# Nanobody design against IscA

The target is the Fe-S cluster assembly iron-binding protein IscA from *Nonomuraea*.

Target sequence: MLTLTADAVAAIRDLTTQPETPPDTGLRIAASSTNGSGSSLELSVSGGPHPDDLILEPEGVRVYLEPAAASFLNDKTLDAEIEDDRPSFRIIPQT

Starting nanobody (VHH), numbered sequentially: EVQLVESGGGLVQPGGSLRLSCAASGFTFSSFYMSWVRQAPGKGLEWIGRINIGGTASYNPSLKSLVTISRDNSKNTLYLQMNSLRAEDTATYYCARVLYNEINGFYVEDIWGQGTTVTVSS

Modelled complex:
Amino acid sequence: MLTLTADAVAAIRDLTTQPETPPDTGLRIAASSTNGSGSSLELSVSGGPHPDDLILEPEGVRVYLEPAAASFLNDKTLDAEIEDDRPSFRIIPQT
Amino acid sequence: EVQLVESGGGLVQPGGSLRLSCAASGFTFSSFYMSWVRQAPGKGLEWIGRINIGGTASYNPSLKSLVTISRDNSKNTLYLQMNSLRAEDTATYYCARVLYNEINGFYVEDIWGQGTTVTVSS
């Protein structure tokens, strides 16, 4: 199962709890092949889950996983930090 | 299979210079931002810098004067030039593939190499 570091939770909270943000806003992670690589992810801020998304609520933040992304992320940790005044997420093997 | 392989690490004297390489395969290298990150023994990850598809780099301000990131898209290779190395620059150096979300304005380092170790010791 995907795990999140405290820094990742904090970054998601900052992205998803801005003033006037809808209450179901969370970070959505989906599988993407649009850049010709065939095996990449797309992370985005979403107002709610899509059908069939897995829902995680680590420490009160919402994370939505497309099923294909959830399978890939099952052995990963999501970490984050601020790089160049922007959030940067890192997908790290758990072992 | 998407793969990143760092090389060029080793033992170097203080004040020395070193150039690291990161060979990319299994994806369209020229279409992705890339980054260098390091981890000193017993410490967390430290971002070094990122380079866009056009070859323009952004750097961690604390390292900006010591490092230069470049890329050669014809060779699918990312480079890190380091100068005036010190004992505190001893670390494992990783390259990573970077996804940029223009809509939400954040970066994702989604694929990592295994790292190459640099030891700065007299």

All structures and outcomes described here come from computation, not from measurement.

## Step 1: p.Arg97Trp + p.Glu109Trp

Placing tryptophan at both CDR3 positions gives a large predicted loss, so the starting design remains the running best. In that design, binder Arg97 hydrogen-bonds to the backbone of target Ser39. Binder Glu109 forms a salt bridge with target Arg90 and pairs its backbone with target Phe89 and Ile91, but also lies near the like-charged target Glu83. The variant cannot be placed reliably, so contacts do not show which substitution is responsible.

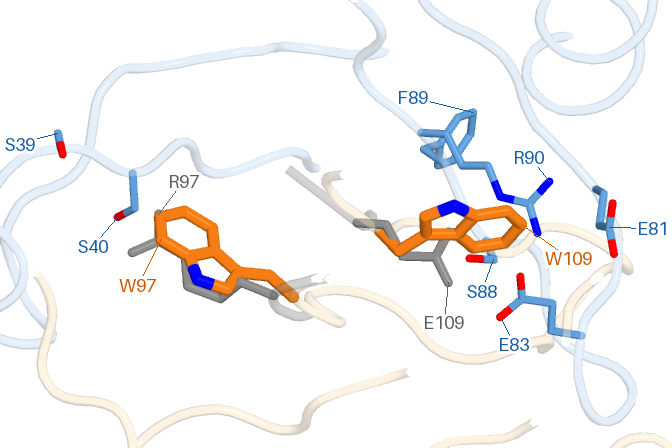
p.Arg97Trp + p.Glu109Trp overlaid on the earlier pose, with old side chains in gray, new ones in orange and target residues, including Ser39, Glu83 and Arg90, in blue. Each close-up shows one of several predicted models, with close polar atoms joined by dashes; some don't hold up in repeat predictions, and the text doesn't count them.

## Step 2: p.Arg97Ser + p.Glu109Trp

Pairing serine at 97 with tryptophan at 109 leaves predicted affinity about the same, and neither is kept. Binder Ser97 makes no lasting contact. Binder Trp109 gives up the salt bridge but still lies against target Arg90, hydrogen-bonds to target Ser88 and removes the negative charge beside target Glu83. Only position 97 differs from step 1, which suggests that tryptophan's bulk there caused that loss.

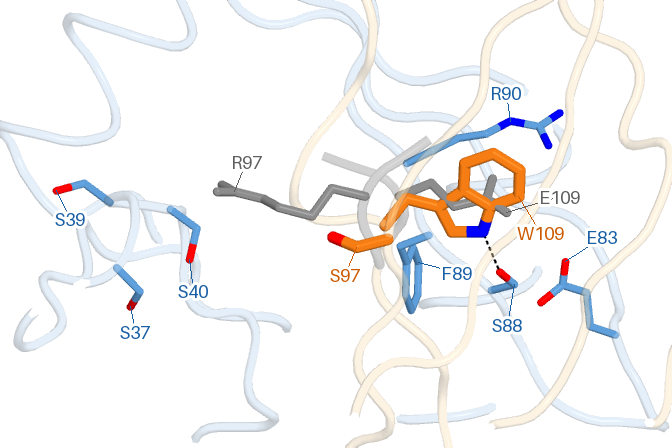
p.Arg97Ser + p.Glu109Trp with target Ser39, Glu83, Ser88 and Arg90.

## Step 3: p.Tyr100Met

Methionine at this CDR3 position brings no clear predicted change, and the running best stands. Binder Tyr100 hydrogen-bonds to target Arg86, whereas methionine only grazes it. That hydrogen bond appears to contribute little.

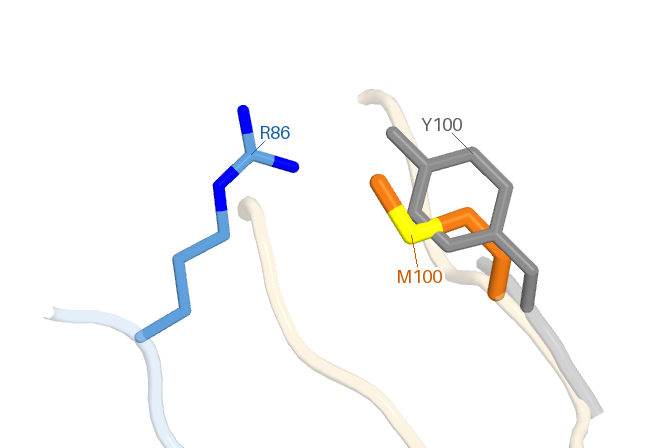
p.Tyr100Met beside target Arg86.

## Step 4: p.Gly105Glu

Replacing this CDR3 glycine with glutamate is expected to enhance affinity greatly, and the variant becomes the running best. Binder Gly105 hardly reaches target Arg86 and Pro87, while glutamate rests against Arg86 and forms a salt bridge with it. The new charge pair probably explains the gain, which comes even though binder Leu99 loosens from target Ser40 and Leu41.

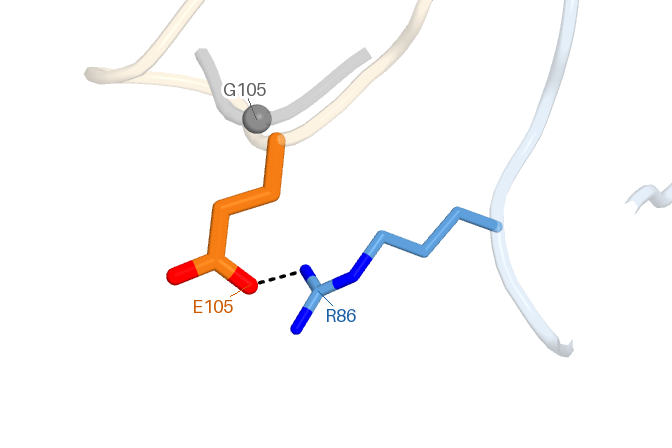
p.Gly105Glu beside target Arg86.

## Step 5: p.Val108Lys

Lysine at CDR3 position 108 is predicted to destabilize the complex severely and is discarded. Binder Val108 sits against the hydrophobic target residues Leu43 and Ile91. The variant has no dependable modelled pose, but a long, charged side chain is plausibly a poor match for this nonpolar patch.

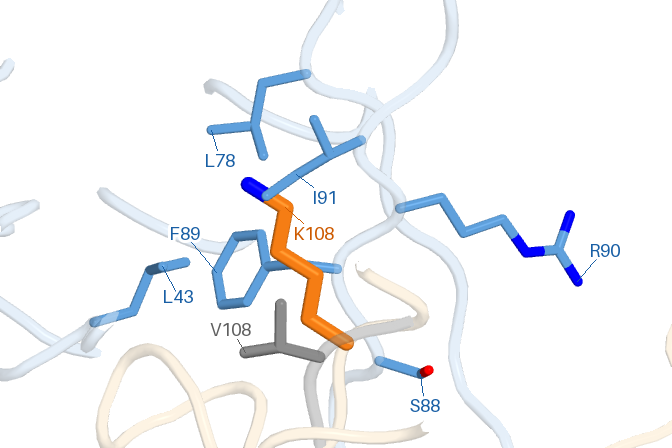
p.Val108Lys overlaid on the earlier pose, with target Leu43, Phe89 and Ile91.

## Step 6: p.Val108Ile

Isoleucine at the same position produces a large predicted loss, so valine stays. Binder Ile108 keeps the contact with target Leu43 but loses target Ile91, and binder Glu105 no longer rests against target Arg86. Hydrophobic character alone seems insufficient: the site may fit valine too closely to accept an extra carbon.

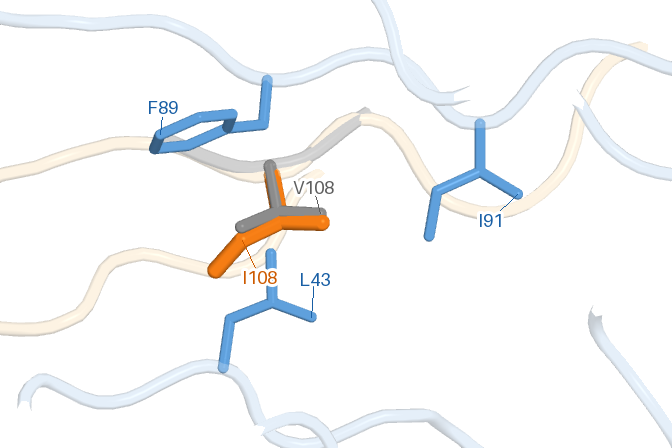
p.Val108Ile with target Leu43, Phe89 and Ile91.

## Step 7: p.Phe106Met

This CDR3 substitution is expected to reduce affinity sharply and is not carried forward. Binder Phe106 nestles among target Leu15, Leu43, Pro87 and Phe89. Methionine loses Pro87 while reaching target Leu27 and Ser44, and binder Glu105 again loses its packing against target Arg86. A rigid aromatic ring probably fills this hydrophobic site better than a flexible chain, even one with a wider reach.

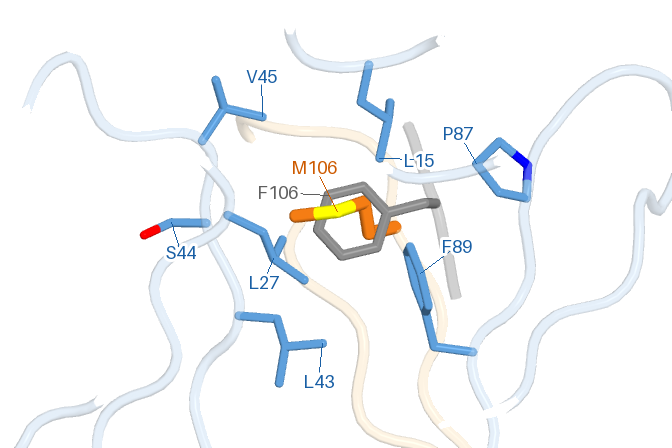
p.Phe106Met among target Leu15, Leu27, Leu43, Pro87 and Phe89.

## Step 8: p.Glu105Gly + p.Tyr107Phe

Together these CDR3 substitutions give a large predicted loss, and the step 4 design remains the running best. Glycine at 105 removes the salt bridge to target Arg86. Binder Phe107 retains tyrosine's contact with target Arg86 and its backbone bond to target Phe89, but loses the packing against target Ser88 and the backbone bond to target Pro87. Undoing step 4 could explain the result alone, so the value of the tyrosine hydroxyl is unresolved.

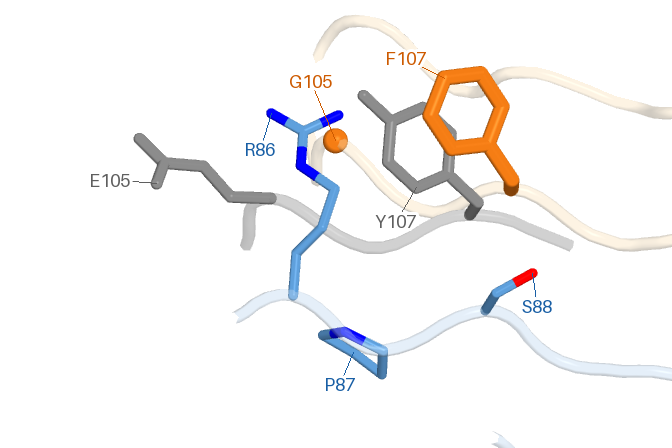
p.Glu105Gly + p.Tyr107Phe with target Arg86, Pro87 and Ser88.

## Step 9: p.Ser58Asn

Predicted affinity is essentially unchanged with asparagine at this CDR2 position, so serine is retained. Binder Ser58 only brushes target Asp84, while the longer asparagine lies against it. The closer contact adds no charge pair and brings no evident benefit.

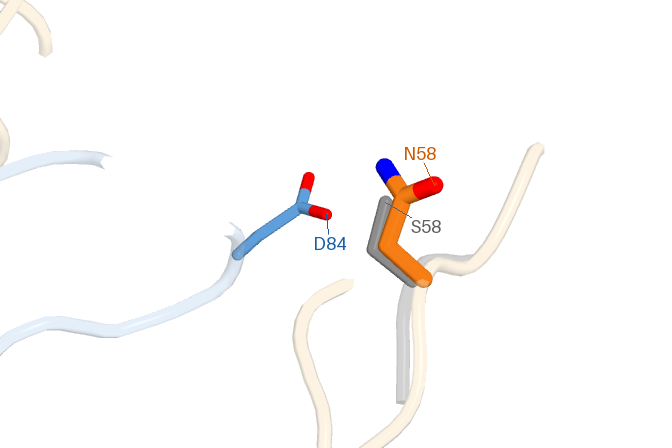
p.Ser58Asn beside target Asp84.

## Step 10: p.Gly26Gln + p.Arg97Leu

This pair, in CDR1 and CDR3 respectively, is predicted to destabilize the complex strongly and is dropped. In the running best, binder Gly26 is at the edge of contact with target Gly38 and Ser37, as is binder Arg97 with target Ser39 and Ser40. No trustworthy pose emerges for the variant. Such faint contacts do not explain the loss, and neither substitution can be blamed alone.

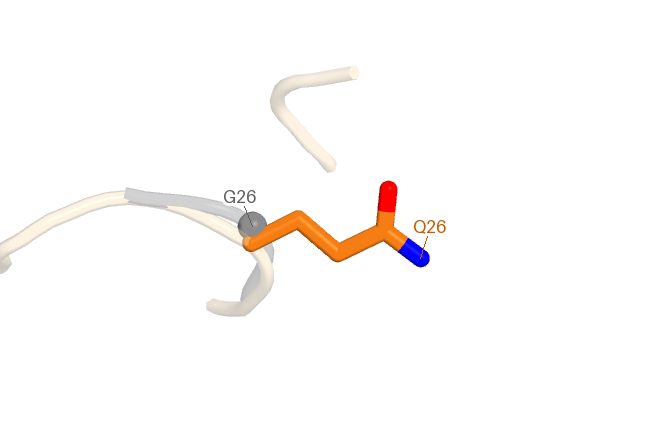
p.Gly26Gln overlaid on the earlier pose, with no target residue near enough to draw.

## Step 11: p.Leu99Ile

Exchanging this CDR3 leucine for isoleucine is predicted to be neutral, leaving the running best as it is. Either side chain only skims target Ser40 and Leu41, which may be why the change in branching matters little.

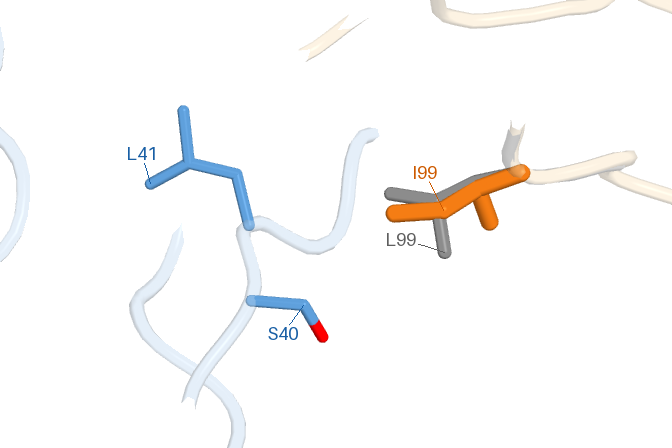
p.Leu99Ile with target Ser40 and Leu41.

## Step 12: p.Gly26Ser

Serine at CDR1 position 26 makes no appreciable difference to predicted affinity and is not adopted. It remains peripheral, with only a glancing contact to target Gly38. Glycine is thus apparently not essential here, although a small serine cannot settle whether glutamine was harmful in step 10.

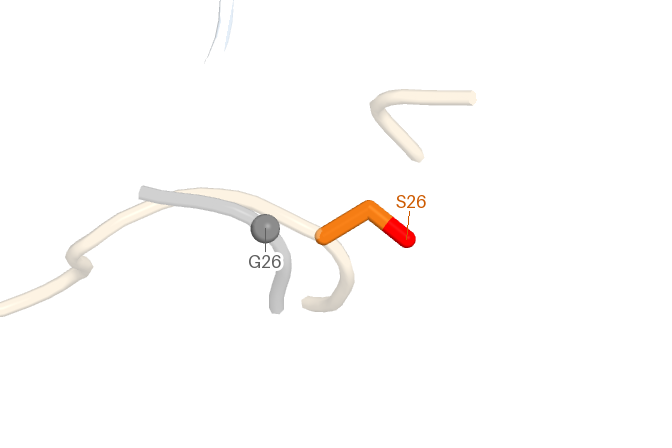
p.Gly26Ser, with no target residue near enough to draw.

## Step 13: p.Glu105Gly + p.Glu109Lys

Glycine at 105 with lysine at 109 yields a predicted gain, and both pass into the new running best. Binder Gly105 surrenders the salt bridge to target Arg86. Binder Lys109 loses the one to target Arg90 but forms salt bridges with target Glu81 and Glu83 and a hydrogen bond to target Ser88. It preserves the packing against Arg90 and the backbone pairing with target Phe89 and Ile91, and binder Val108 now contacts Phe89 too.

Because Gly105 is the original residue, this design differs from the start only by p.Glu109Lys. Its large predicted gain over the start therefore belongs to the lysine, probably because repulsion near target Glu83 becomes attraction.

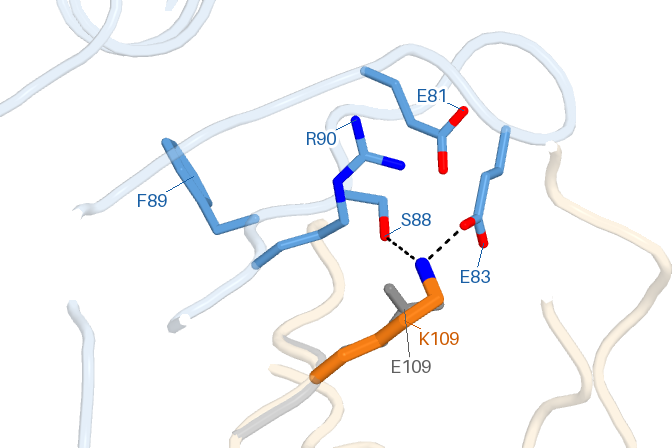
p.Glu109Lys with target Glu81, Glu83, Ser88, Phe89 and Arg90.

## Step 14: p.Asn104Gln

Lengthening this CDR3 amide side chain leaves predicted affinity level, and asparagine stays. Binder Asn104 touches target Val45 and hydrogen-bonds to its backbone. Glutamine keeps only the packing, which suggests that the hydrogen bond is dispensable.

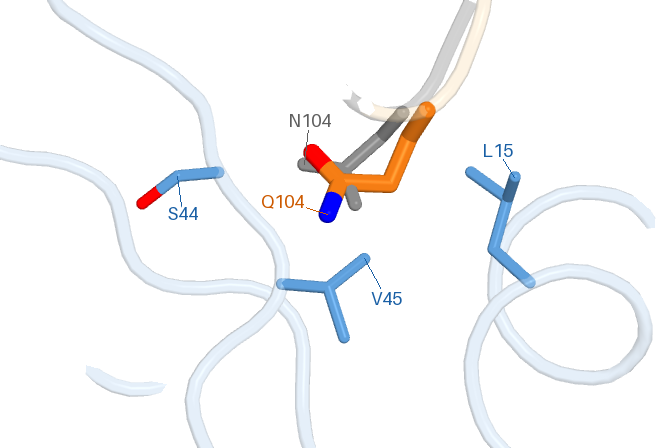
p.Asn104Gln with target Leu15, Ser44 and Val45.

## Step 15: p.Asn101Met + p.Tyr107Trp

A large predicted loss follows these CDR3 substitutions, and neither is kept. In the running best, binder Asn101 hydrogen-bonds to the backbone of target Leu43. Binder Tyr107 lies against target Arg86 and Ser88 while pairing its backbone with target Pro87 and Phe89. Methionine lacks the polar amide and tryptophan may crowd the paired strands, but the variant's pose is too uncertain to support either explanation.

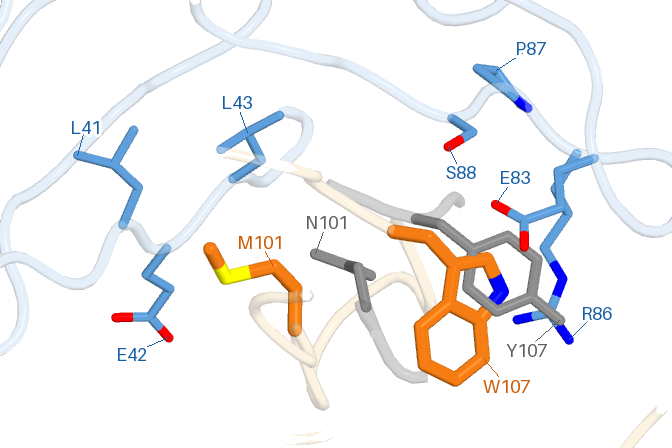
p.Asn101Met + p.Tyr107Trp overlaid on the earlier pose, with target Leu43, Arg86, Pro87 and Ser88.

## Step 16: p.Lys109Arg

Arginine at 109 is expected to reduce affinity, so lysine remains. Binder Arg109 keeps the salt bridge to target Glu83, the hydrogen bond to target Ser88 and the backbone pairing. It loses the salt bridge to target Glu81 and the packing against target Arg90, and binder Trp47 loses its hydrogen bond to Glu83. Shape seems to matter alongside charge, with the broad guanidinium group fitting less well than lysine's compact amine.

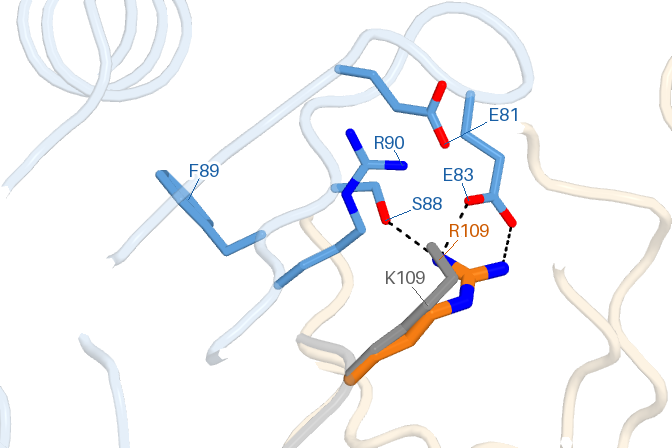
p.Lys109Arg with target Glu81, Glu83, Ser88 and Arg90.

## The best design

The overall best is the step 13 design, whose only net substitution is p.Glu109Lys. Its interface is modelled with confidence, and it shows a large predicted gain over the start.

Final sequence: EVQLVESGGGLVQPGGSLRLSCAASGFTFSSFYMSWVRQAPGKGLEWIGRINIGGTASYNPSLKSLVTISRDNSKNTLYLQMNSLRAEDTATYYCARVLYNEINGFYVKDIWGQGTTVTVSS

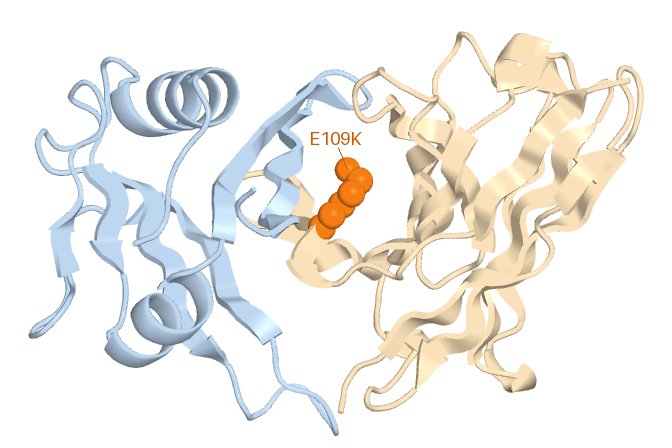
The final complex, with the target in pale blue, the binder in pale orange and the p.Glu109Lys side chain as orange spheres.

## What this target wants from a binder

The predictions favor a CDR3 that runs alongside the target's strand from Pro87 to Ile91, paired through the backbones of binder residues 107 and 109. Within this stretch they favor aromatic Phe106 against target Leu15, Leu43, Pro87 and Phe89, and compact, nonpolar Val108 against target Leu43, Phe89 and Ile91.

Both predicted gains appear to come from matching charges. Lysine is the best residue tried at binder position 109, facing target Glu81 and Glu83. Glutamate at binder position 105, facing target Arg86, also helps in the starting background, but its combination with Lys109 is untested.

Around this core, the model has binder Arg50 forming salt bridges with target Glu83 and Asp84. In the binder's framework, Trp47 meets target Glu83, while Leu45 and Trp112 meet target Arg90. None of these binder positions is varied, so their importance is unknown. The single substitutions tried at binder positions 26, 58, 99, 100 and 104 change little.

The predictions argue against methionine at binder position 106, lysine or isoleucine at 108, arginine in place of Lys109 and, by inference, tryptophan at 97. They also disfavor p.Gly26Gln + p.Arg97Leu and p.Asn101Met + p.Tyr107Trp, though only as pairs. At 106, 108 and 109, even a chemically similar replacement can carry a predicted cost.